The starting design is a 124-residue nanobody directed at the bacterial toxin HicA.

Target sequence: MGQFEKILLKILCGTKDKDIDFADLCKVLGHLDFKERISGSHHIFHKDGMDEIINIQPNGSKAKPYQVKQVRQIILKYKLGGGIDA

Starting design: QVQLQESGGGLVQAGGSLRLSCATSTHLSNLQALAWFRQAPGKEREFVAVLLRIFGLTDYANSVKNRFTISRDNAKNTVYLQMNSLKPEDTAVYYCAAGQDQGKFAQPGEYDNWGQGTQVTVSS

Folding the sequences together gives this model.
Amino acid sequence: MGQFEKILLKILCGTKDKDIDFADLCKVLGHLDFKERISGSHHIFHKDGMDEIINIQPNGSKAKPYQVKQVRQIILKYKLGGGIDA
Amino acid sequence: QVQLQESGGGLVQAGGSLRLSCATSTHLSNLQALAWFRQAPGKEREFVAVLLRIFGLTDYANSVKNRFTISRDNAKNTVYLQMNSLKPEDTAVYYCAAGQDQGKFAQPGEYDNWGQGTQVTVSS
């Protein structure tokens, strides 16, 4: 199982939100075809066809838990990723 | 709603293998998550394995990792749990569960459809 899949499972599981590296959260968003713009310390992600913008900042090397939850909720709301056979 | 039926449980000696089946009343592509849980007497229901719609990802409880494998047969609307190197502590009723949410997939409260369970007993 690749690093992307391990990080995605960790995000979806919902029990490790305090233990997600900020760089890993950004990598997952990139693999889900979000486009990234950096403004100061803010990493701003958007995806064609979505109204929501994801605006995240690191807390040291870690992602903030509420932003991990926000990303998880967007993944689930828009059913991002392929089908069961993809 | 979705009907789930487990089969394949039984009595097996330690070190042996069993394959559980979960037949669903719907095409597997209609489900966001399909999971196996187990419950030993006097204990809470415990996560075993999950198959997610997103990228076809699978995950396992640490206690069964590298011994159990979840798989599917889309033509038969069936999910399997291959259980190898069985131990007495694997003795439990095994339940199949289906959910419409892929988040918090190790929590039984996230699943809205459950089978009746199949008994697995591992003797020493």
């Amino acid at each position: 199982m690749g690093q992307f899949e391990k990080i995605l499972l960790k995000i979806l599981c919902g029990t490790k939100d305090k233990d997600i590296d900020f760089a890993d959260l950004c990598k997952v968003l990139g693999h889900l075809d979000f486009k990234e713009r950096i403004s100061g310390s803010h990493h701003i992600f958007h995806k064609d066809g979505m109204d929501e913008i994801i605006n995240i900042q690191p807390n040291g090397s870690k992602a903030k838990p509420y932003q991990v939850k926000q990303v998880r909720q967007i993944i689930l709301k828009y059913k991002l990723g392929g089908g069961i056979d993809a | 709603q979705v009907q789930l039926q487990e089969s394949g449980g039984g009595l097996v000696q330690a070190g042996g293998s069993l394959r559980l089946s979960c037949a669903t009343s719907t095409h597997l592509s209609n489900l966001q998550a399909l999971a196996w849980f187990r419950q030993a007497p006097g204990k809470e229901r415990e996560f075993v394995a999950v198959l997610l719609r997103i990228f076809g990802l699978t995950d396992y409880a640490n206690s069964v990792k590298n011994r159990f494998t979840i798989s599917r047969d889309n033509a038969k609307n069936t999910v399997y749990l291959q259980m190898n190197s069985l131990k007495p502590e694997d003795t439990a009723v095994y339940y199949c569960a289906a959910g419409q949410d892929q988040g918090k997939f190790a929590q039984p409260g996230e699943y809205d459809n459950w089978g009746q369970g199949t008994q697995v007993t591992v003797s020493s």

Residues are numbered sequentially along each chain, not by an antibody scheme. All structures and binding effects here come from computation rather than experiment.

The binder leans mainly on CDR2, whose I54, F55 and L57 cover a largely hydrophobic target surface that includes F4, L8, L9, L32 and L80. Binder R53 hydrogen-bonds to the backbone of target K79 and G82. From CDR3, F105 rests against target L9, L12 and C13, while K104 makes a backbone-to-backbone hydrogen bond with L12. The binder's framework also reaches target I84 and D85.

Each step mutates the reference, the best binder so far, and is compared with it.

## Step 1: position 105

Is the effect of F105→L on affinity positive, negative, or null?

Prediction: Strongly negative. The CDR3 phenylalanine covers target L9, L12 and C13, and with leucine no reliable complex emerges. Hydrophobicity alone seems insufficient; this patch probably needs the ring's breadth. F105 stays.

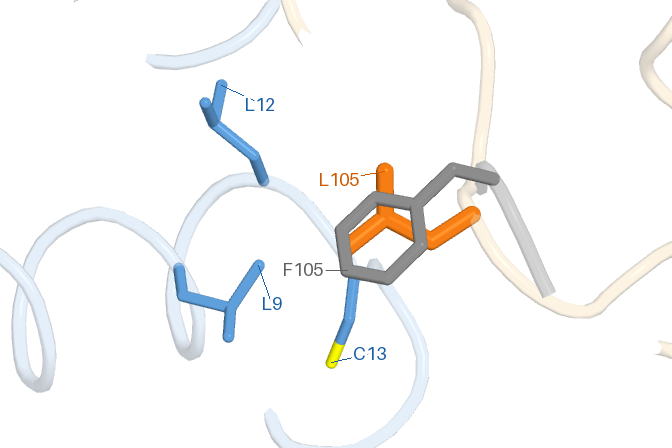
F105→L beside target L9, L12 and C13, with the old side chain gray, the new one orange and target residues blue. Throughout, dashed lines are the polar contacts of just the one model drawn; the text goes by what most predictions agree on, which may be fewer bonds.

## Step 2: positions 56, 59 and 104

Which way do G56→S, D59→N and K104→T together shift affinity?

Prediction: Neither way; affinity is likely about unchanged. The binder, however, docks differently. In CDR2, S56 has no lasting contact, and position 59 leaves target L9 to hydrogen-bond with H46 and the backbone of M50 and D51. In CDR3, position 104 trades its backbone bond to target L12 for one to I53. The new arrangement offers no advantage and is not kept.

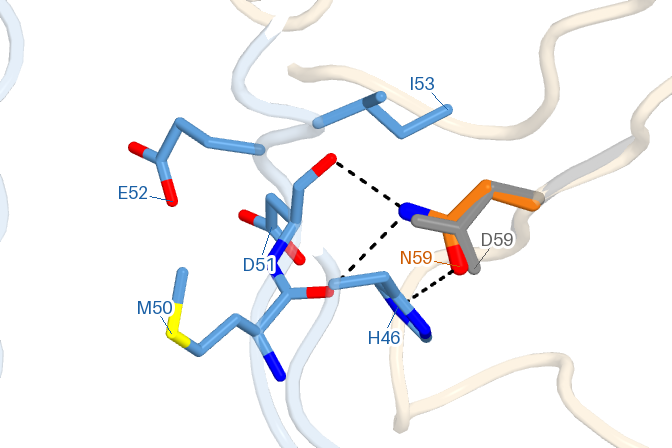
D59→N with target H46, M50, D51, E52 and I53, the old binder laid onto the new pose.

## Step 3: position 57

If L57→F went into the binder, would the complex be more or less stable?

Prediction: Much less stable. This CDR2 leucine fits against target helix residues E5, L8 and L9, whereas the variant cannot be placed with confidence. A rigid ring may be too bulky here, so L57 remains.

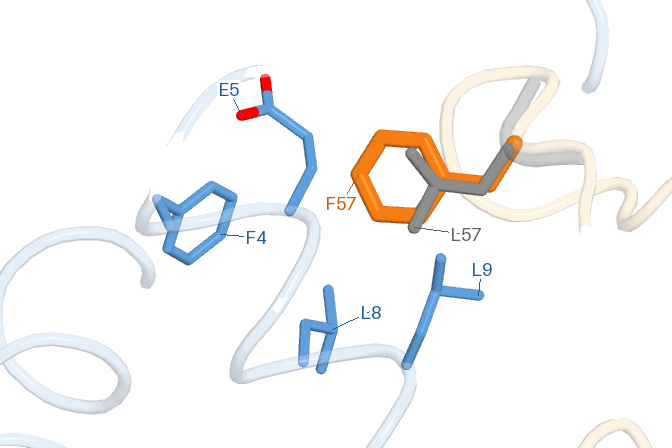
L57→F overlaid on the earlier pose, near target F4, E5, L8 and L9.

## Step 4: position 52

Does L52→I have a positive, negative, or null effect on affinity?

Prediction: Negative. Either side chain at this CDR2 position only grazes target L9, L12 and I84, but binder I54 exchanges its contact with target L80 for one with L12. Branching closer to the backbone may nudge the loop. The mutation is dropped.

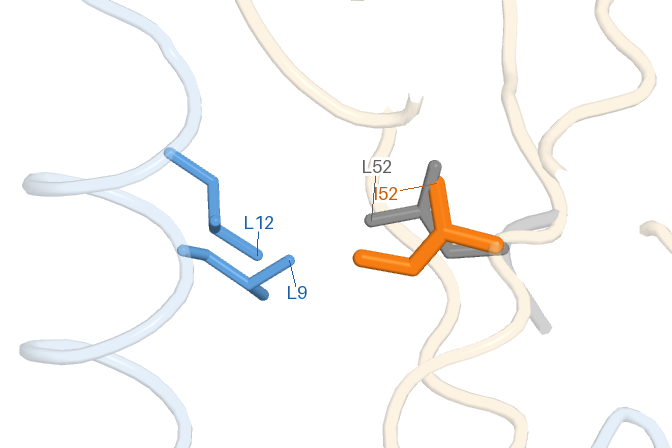
L52→I next to target L9 and L12.

## Step 5: position 55

In which direction does F55→P move affinity?

Prediction: Sharply downward. F55 in CDR2 nestles among target F4, L8, L32 and G81, and proline leaves the binding mode uncertain. It removes a large nonpolar surface and constrains the backbone, either of which could explain the loss. F55 is retained.

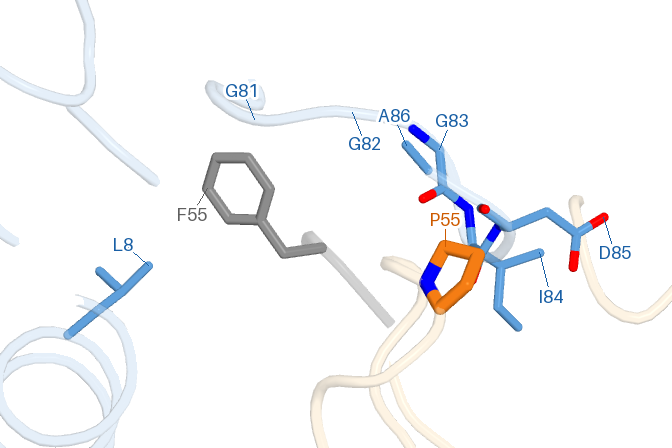
F55→P superposed on the earlier pose, with target L8 and G81 through A86.

## Step 6: positions 51, 55 and 56

With L51→Y, F55→N and G56→L, is the complex more or less stable?

Prediction: Far less stable. No dependable pose is found for this altered CDR2. In the reference, L51 touches target I84, G56 brushes G83 and I84, and F55 occupies the hydrophobic patch. Polar asparagine is a poor chemical match for that patch, but the two enlarged residues could also contribute. None is kept.

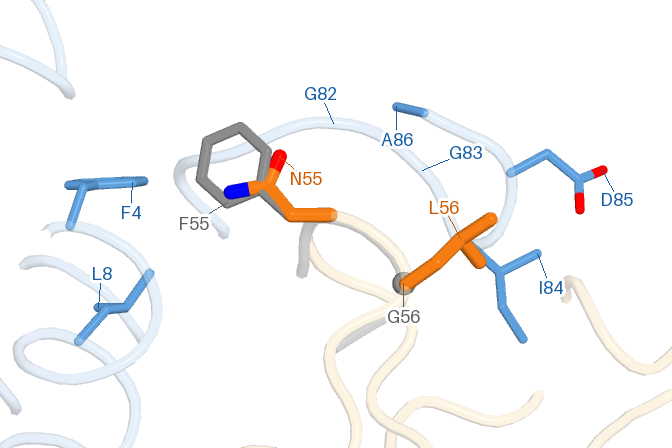
F55→N and G56→L laid onto the earlier pose, near target F4, L8 and G82 through A86.

## Step 7: positions 53, 55 and 57

Is the combined effect of R53→L, F55→L and L57→R on affinity positive, negative, or null?

Prediction: Strongly negative. Where the binder would sit becomes unclear. CDR2 gives up the arginine that bonds to the target backbone at K79 and G82, loses its aromatic ring, and puts a charge where L57 met target L8 and L9. Any of these could be costly, and all are discarded.

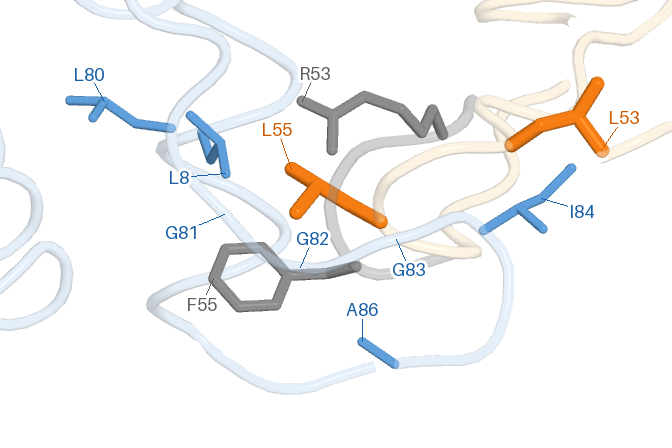
F55→L and R53→L overlaid on the earlier pose, with target L8, L80, G81 through I84, and A86.

## Step 8: position 103

Which way does G103→R push affinity?

Prediction: Steeply downward. This CDR3 glycine barely reaches target L12 and L76, yet arginine yields no trustworthy complex. There may be little room for a side chain, or the loop may need glycine's backbone freedom. G103 stays.

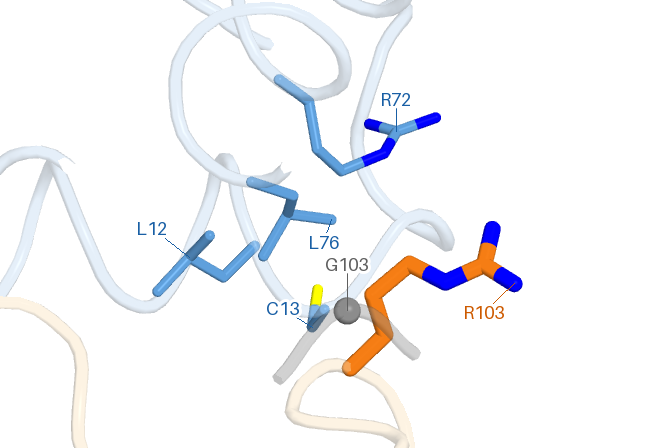
G103→R among target L12, C13, R72 and L76.

## Step 9: position 104

Would K104→H make the complex more or less stable?

Prediction: More stable. Histidine preserves the CDR3 backbone bond to target L12, adds a hydrogen bond to the backbone of C13, and lies against G14. A compact polar ring seems to suit this spot, where the target helix ends. Although binder R53 loses its bond to target K79, the variant becomes the reference.

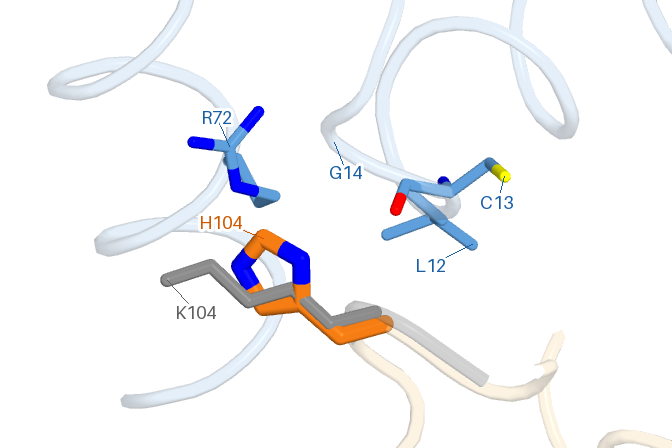
K104→H beside target L12, C13, G14 and R72.

## Step 10: position 103

What effect does G103→V have on affinity: positive, negative, or null?

Prediction: Negative. Valine skims target L12 and L76 just as glycine does, so the contacts do not explain the decline. Alongside the arginine result, it suggests that CDR3 prefers no side chain here. Glycine is kept.

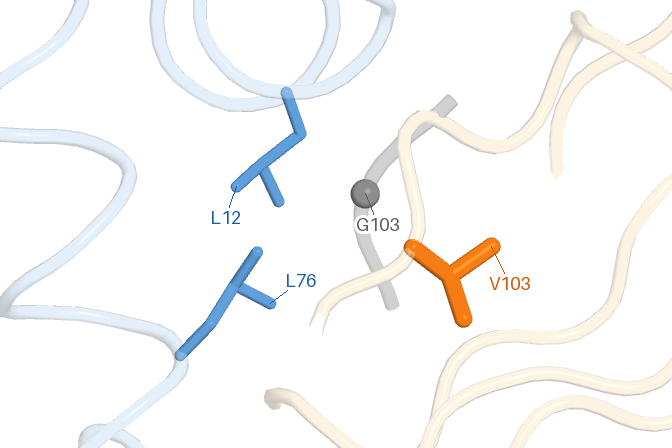
G103→V near target L12 and L76.

## Step 11: positions 32, 33 and 104

In which direction do Q32→K, A33→I and H104→Y shift affinity?

Prediction: Downward. In CDR1, K32 brings a positive charge close to target K79, while I33 makes no steady contact. Y104 gains a hydrogen bond to target R72 but lacks histidine's bond to C13, and binder I54 loses touch with target L8. Repulsion and lost contacts are both plausible causes. The reference stands.

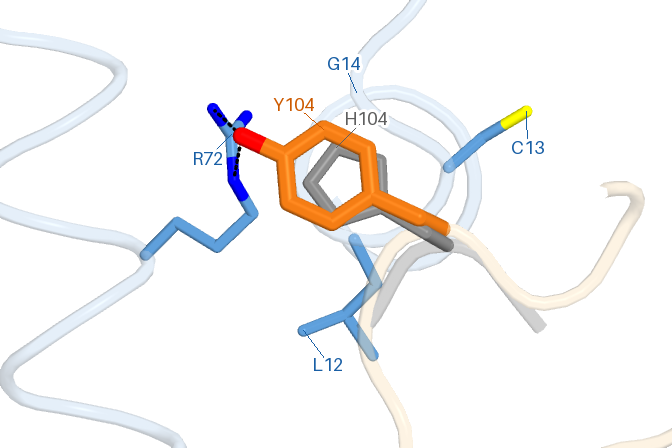
H104→Y with target L12, C13, G14 and R72.

## Step 12: position 56

If G56→S goes into the binder, is the complex more or less stable?

Prediction: About equally stable. This CDR2 glycine has no persistent contact in the reference, and serine only brushes target D85 and A86. The small polar group appears tolerated without adding much, and it is not adopted at this step.

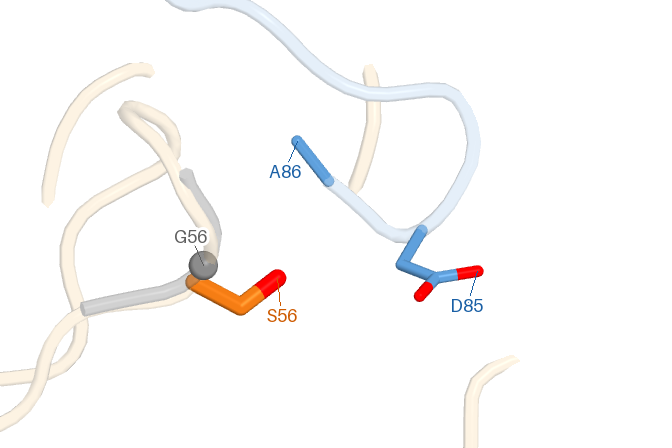
G56→S near target D85 and A86.

## Step 13: position 33

Is the effect of A33→V on affinity positive, negative, or null?

Prediction: Positive. Neither alanine nor valine at this CDR1 position steadily touches the target, so contacts cannot account for the gain. The somewhat larger side chain might support the binding loops from within. V33 joins H104 in the reference.

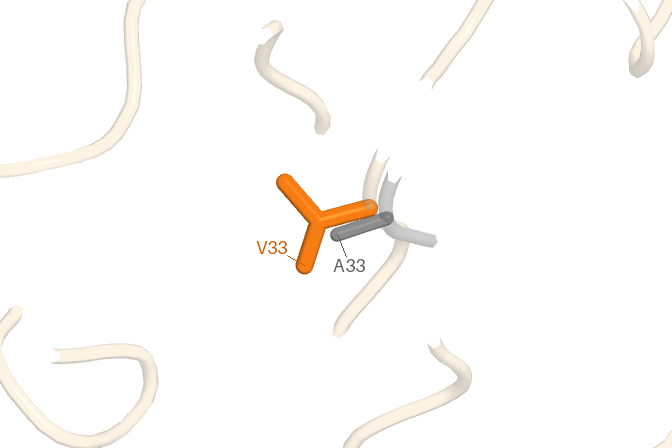
A33→V, with no target residue close enough to be drawn.

## Step 14: positions 53, 57 and 101

Where do R53→E, L57→I and D101→L together send affinity?

Prediction: Far downward. The variant has no convincing docked position. In CDR2, it reverses the charge of a residue lying against target G83 and reshapes the one against E5, L8 and L9. In CDR3, it removes a charge near target L76. Their separate costs are unknown, and none carries forward.

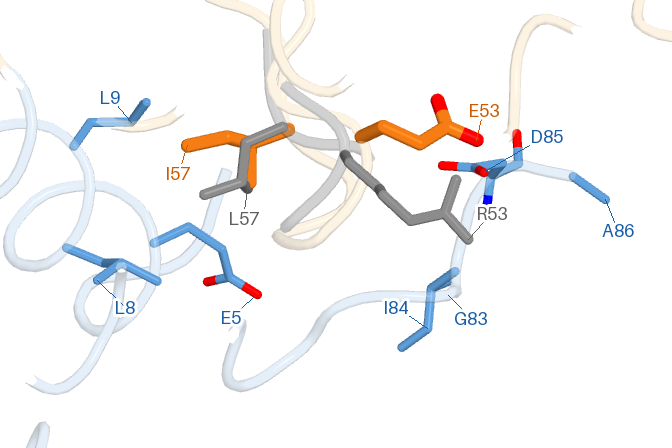
L57→I and R53→E superposed on the earlier pose, with target E5, L8, L9 and G83 through A86.

## Step 15: position 106

Does A106→R leave the complex more or less stable?

Prediction: About as stable as before. Arginine reaches from CDR3 to target C13, which alanine does not, but this extra contact seems worth little by itself. The reference is unchanged.

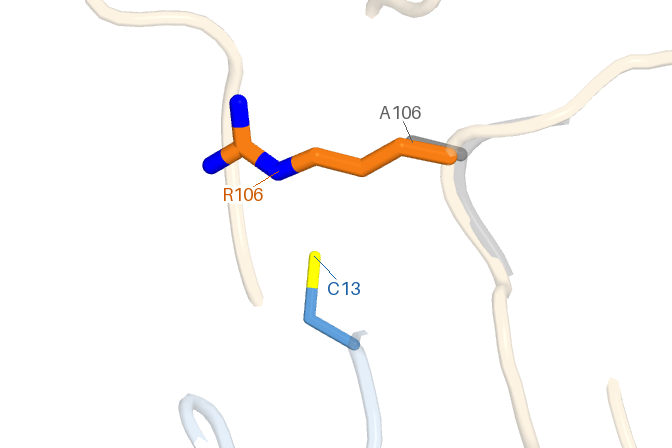
A106→R beside target C13.

## Step 16: position 57

Is L57→H positive, negative, or null for affinity?

Prediction: Strongly negative. Leucine's fit against target E5, L8 and L9 gives way to an unresolved pose. With both a polar and a nonpolar ring faring badly, shape probably matters here as well as hydrophobicity. L57 stays.

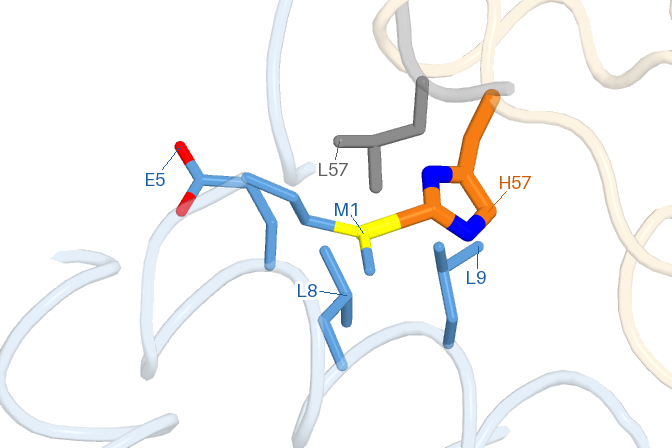
L57→H laid onto the earlier pose, near target M1, E5, L8 and L9.

## Step 17: positions 52, 56 and 104

Which way do L52→Y, G56→N and H104→Y move affinity?

Prediction: Sharply downward. Y52 presses on target L9 and L12, N56 grazes G83 and I84, and binder Q32 and N74 gain contacts. However, Y104 loses histidine's hold on target L12, C13 and G14, while binder I54 parts from target L12 and F105 from L9. The bulky Y52 may displace these neighbours, though it is not tested alone. The set is dropped.

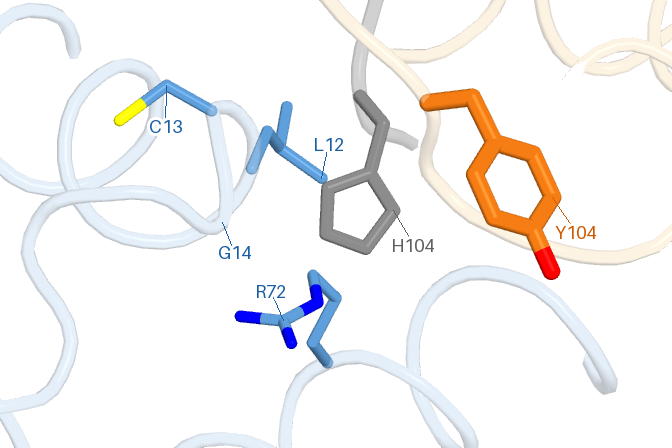
H104→Y shown with target L12, C13, G14 and R72.

## Step 18: positions 34, 56 and 106

With L34→Y, G56→S and A106→R, would the complex be more or less stable?

Prediction: More stable. R106 again meets target C13, while Y34 in CDR1 and S56 in CDR2 make no lasting target contact, so the interface does not explain the gain. G56→S and A106→R each made little difference alone, but L34→Y is never isolated, so credit belongs to the combination. All three are kept.

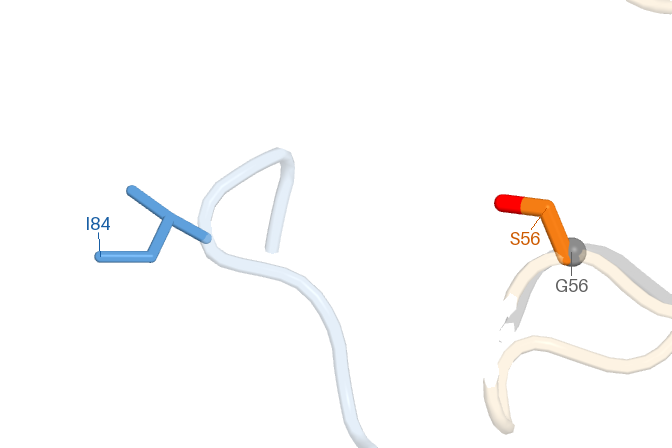
G56→S near target I84.

## What the target asks of a binder

The best design carries A33→V, L34→Y, G56→S, K104→H and A106→R. It has a confidently modelled interface and is predicted to bind far better than the start.

Final design: QVQLQESGGGLVQAGGSLRLSCATSTHLSNLQVYAWFRQAPGKEREFVAVLLRIFSLTDYANSVKNRFTISRDNAKNTVYLQMNSLKPEDTAVYYCAAGQDQGHFRQPGEYDNWGQGTQVTVSS

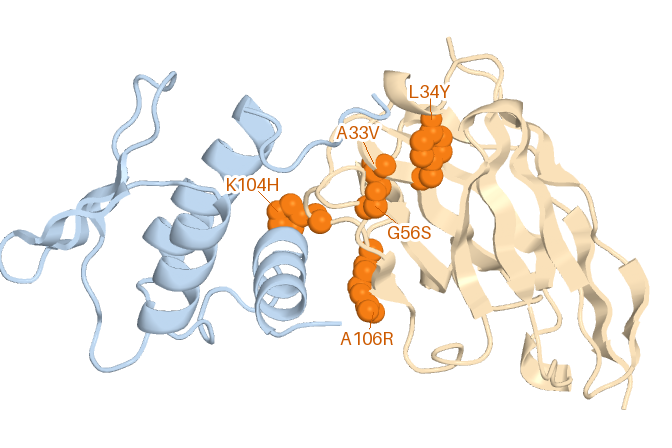
The whole final complex, target pale blue and binder pale orange, with side chains that differ from the start as orange spheres.

The predictions favor a closely fitted hydrophobic core. Binder I54 covers target L8, L12, L80 and G81, and F55 sits among F4, L8, L32 and G81. L57 lies along target E5, L8 and L9, and F105 spans L9, L12 and C13. Phenylalanine is preferred at 55 and 105, and leucine at 57.

At the rim, they favor hydrogen bonds to the target's backbone, from binder H104 to L12 and C13 and from R53 to G83. Behind the interface, valine at 33 is expected to help, and Y34 belongs to a favorable combination with S56 and R106.

The changes to avoid are rings at binder position 57, leucine at 105, proline at 55, and replacing G103 or L52. Evidence against tyrosine at 104, or lysine at 32 beside target K79, is weaker because it comes only from combined mutations.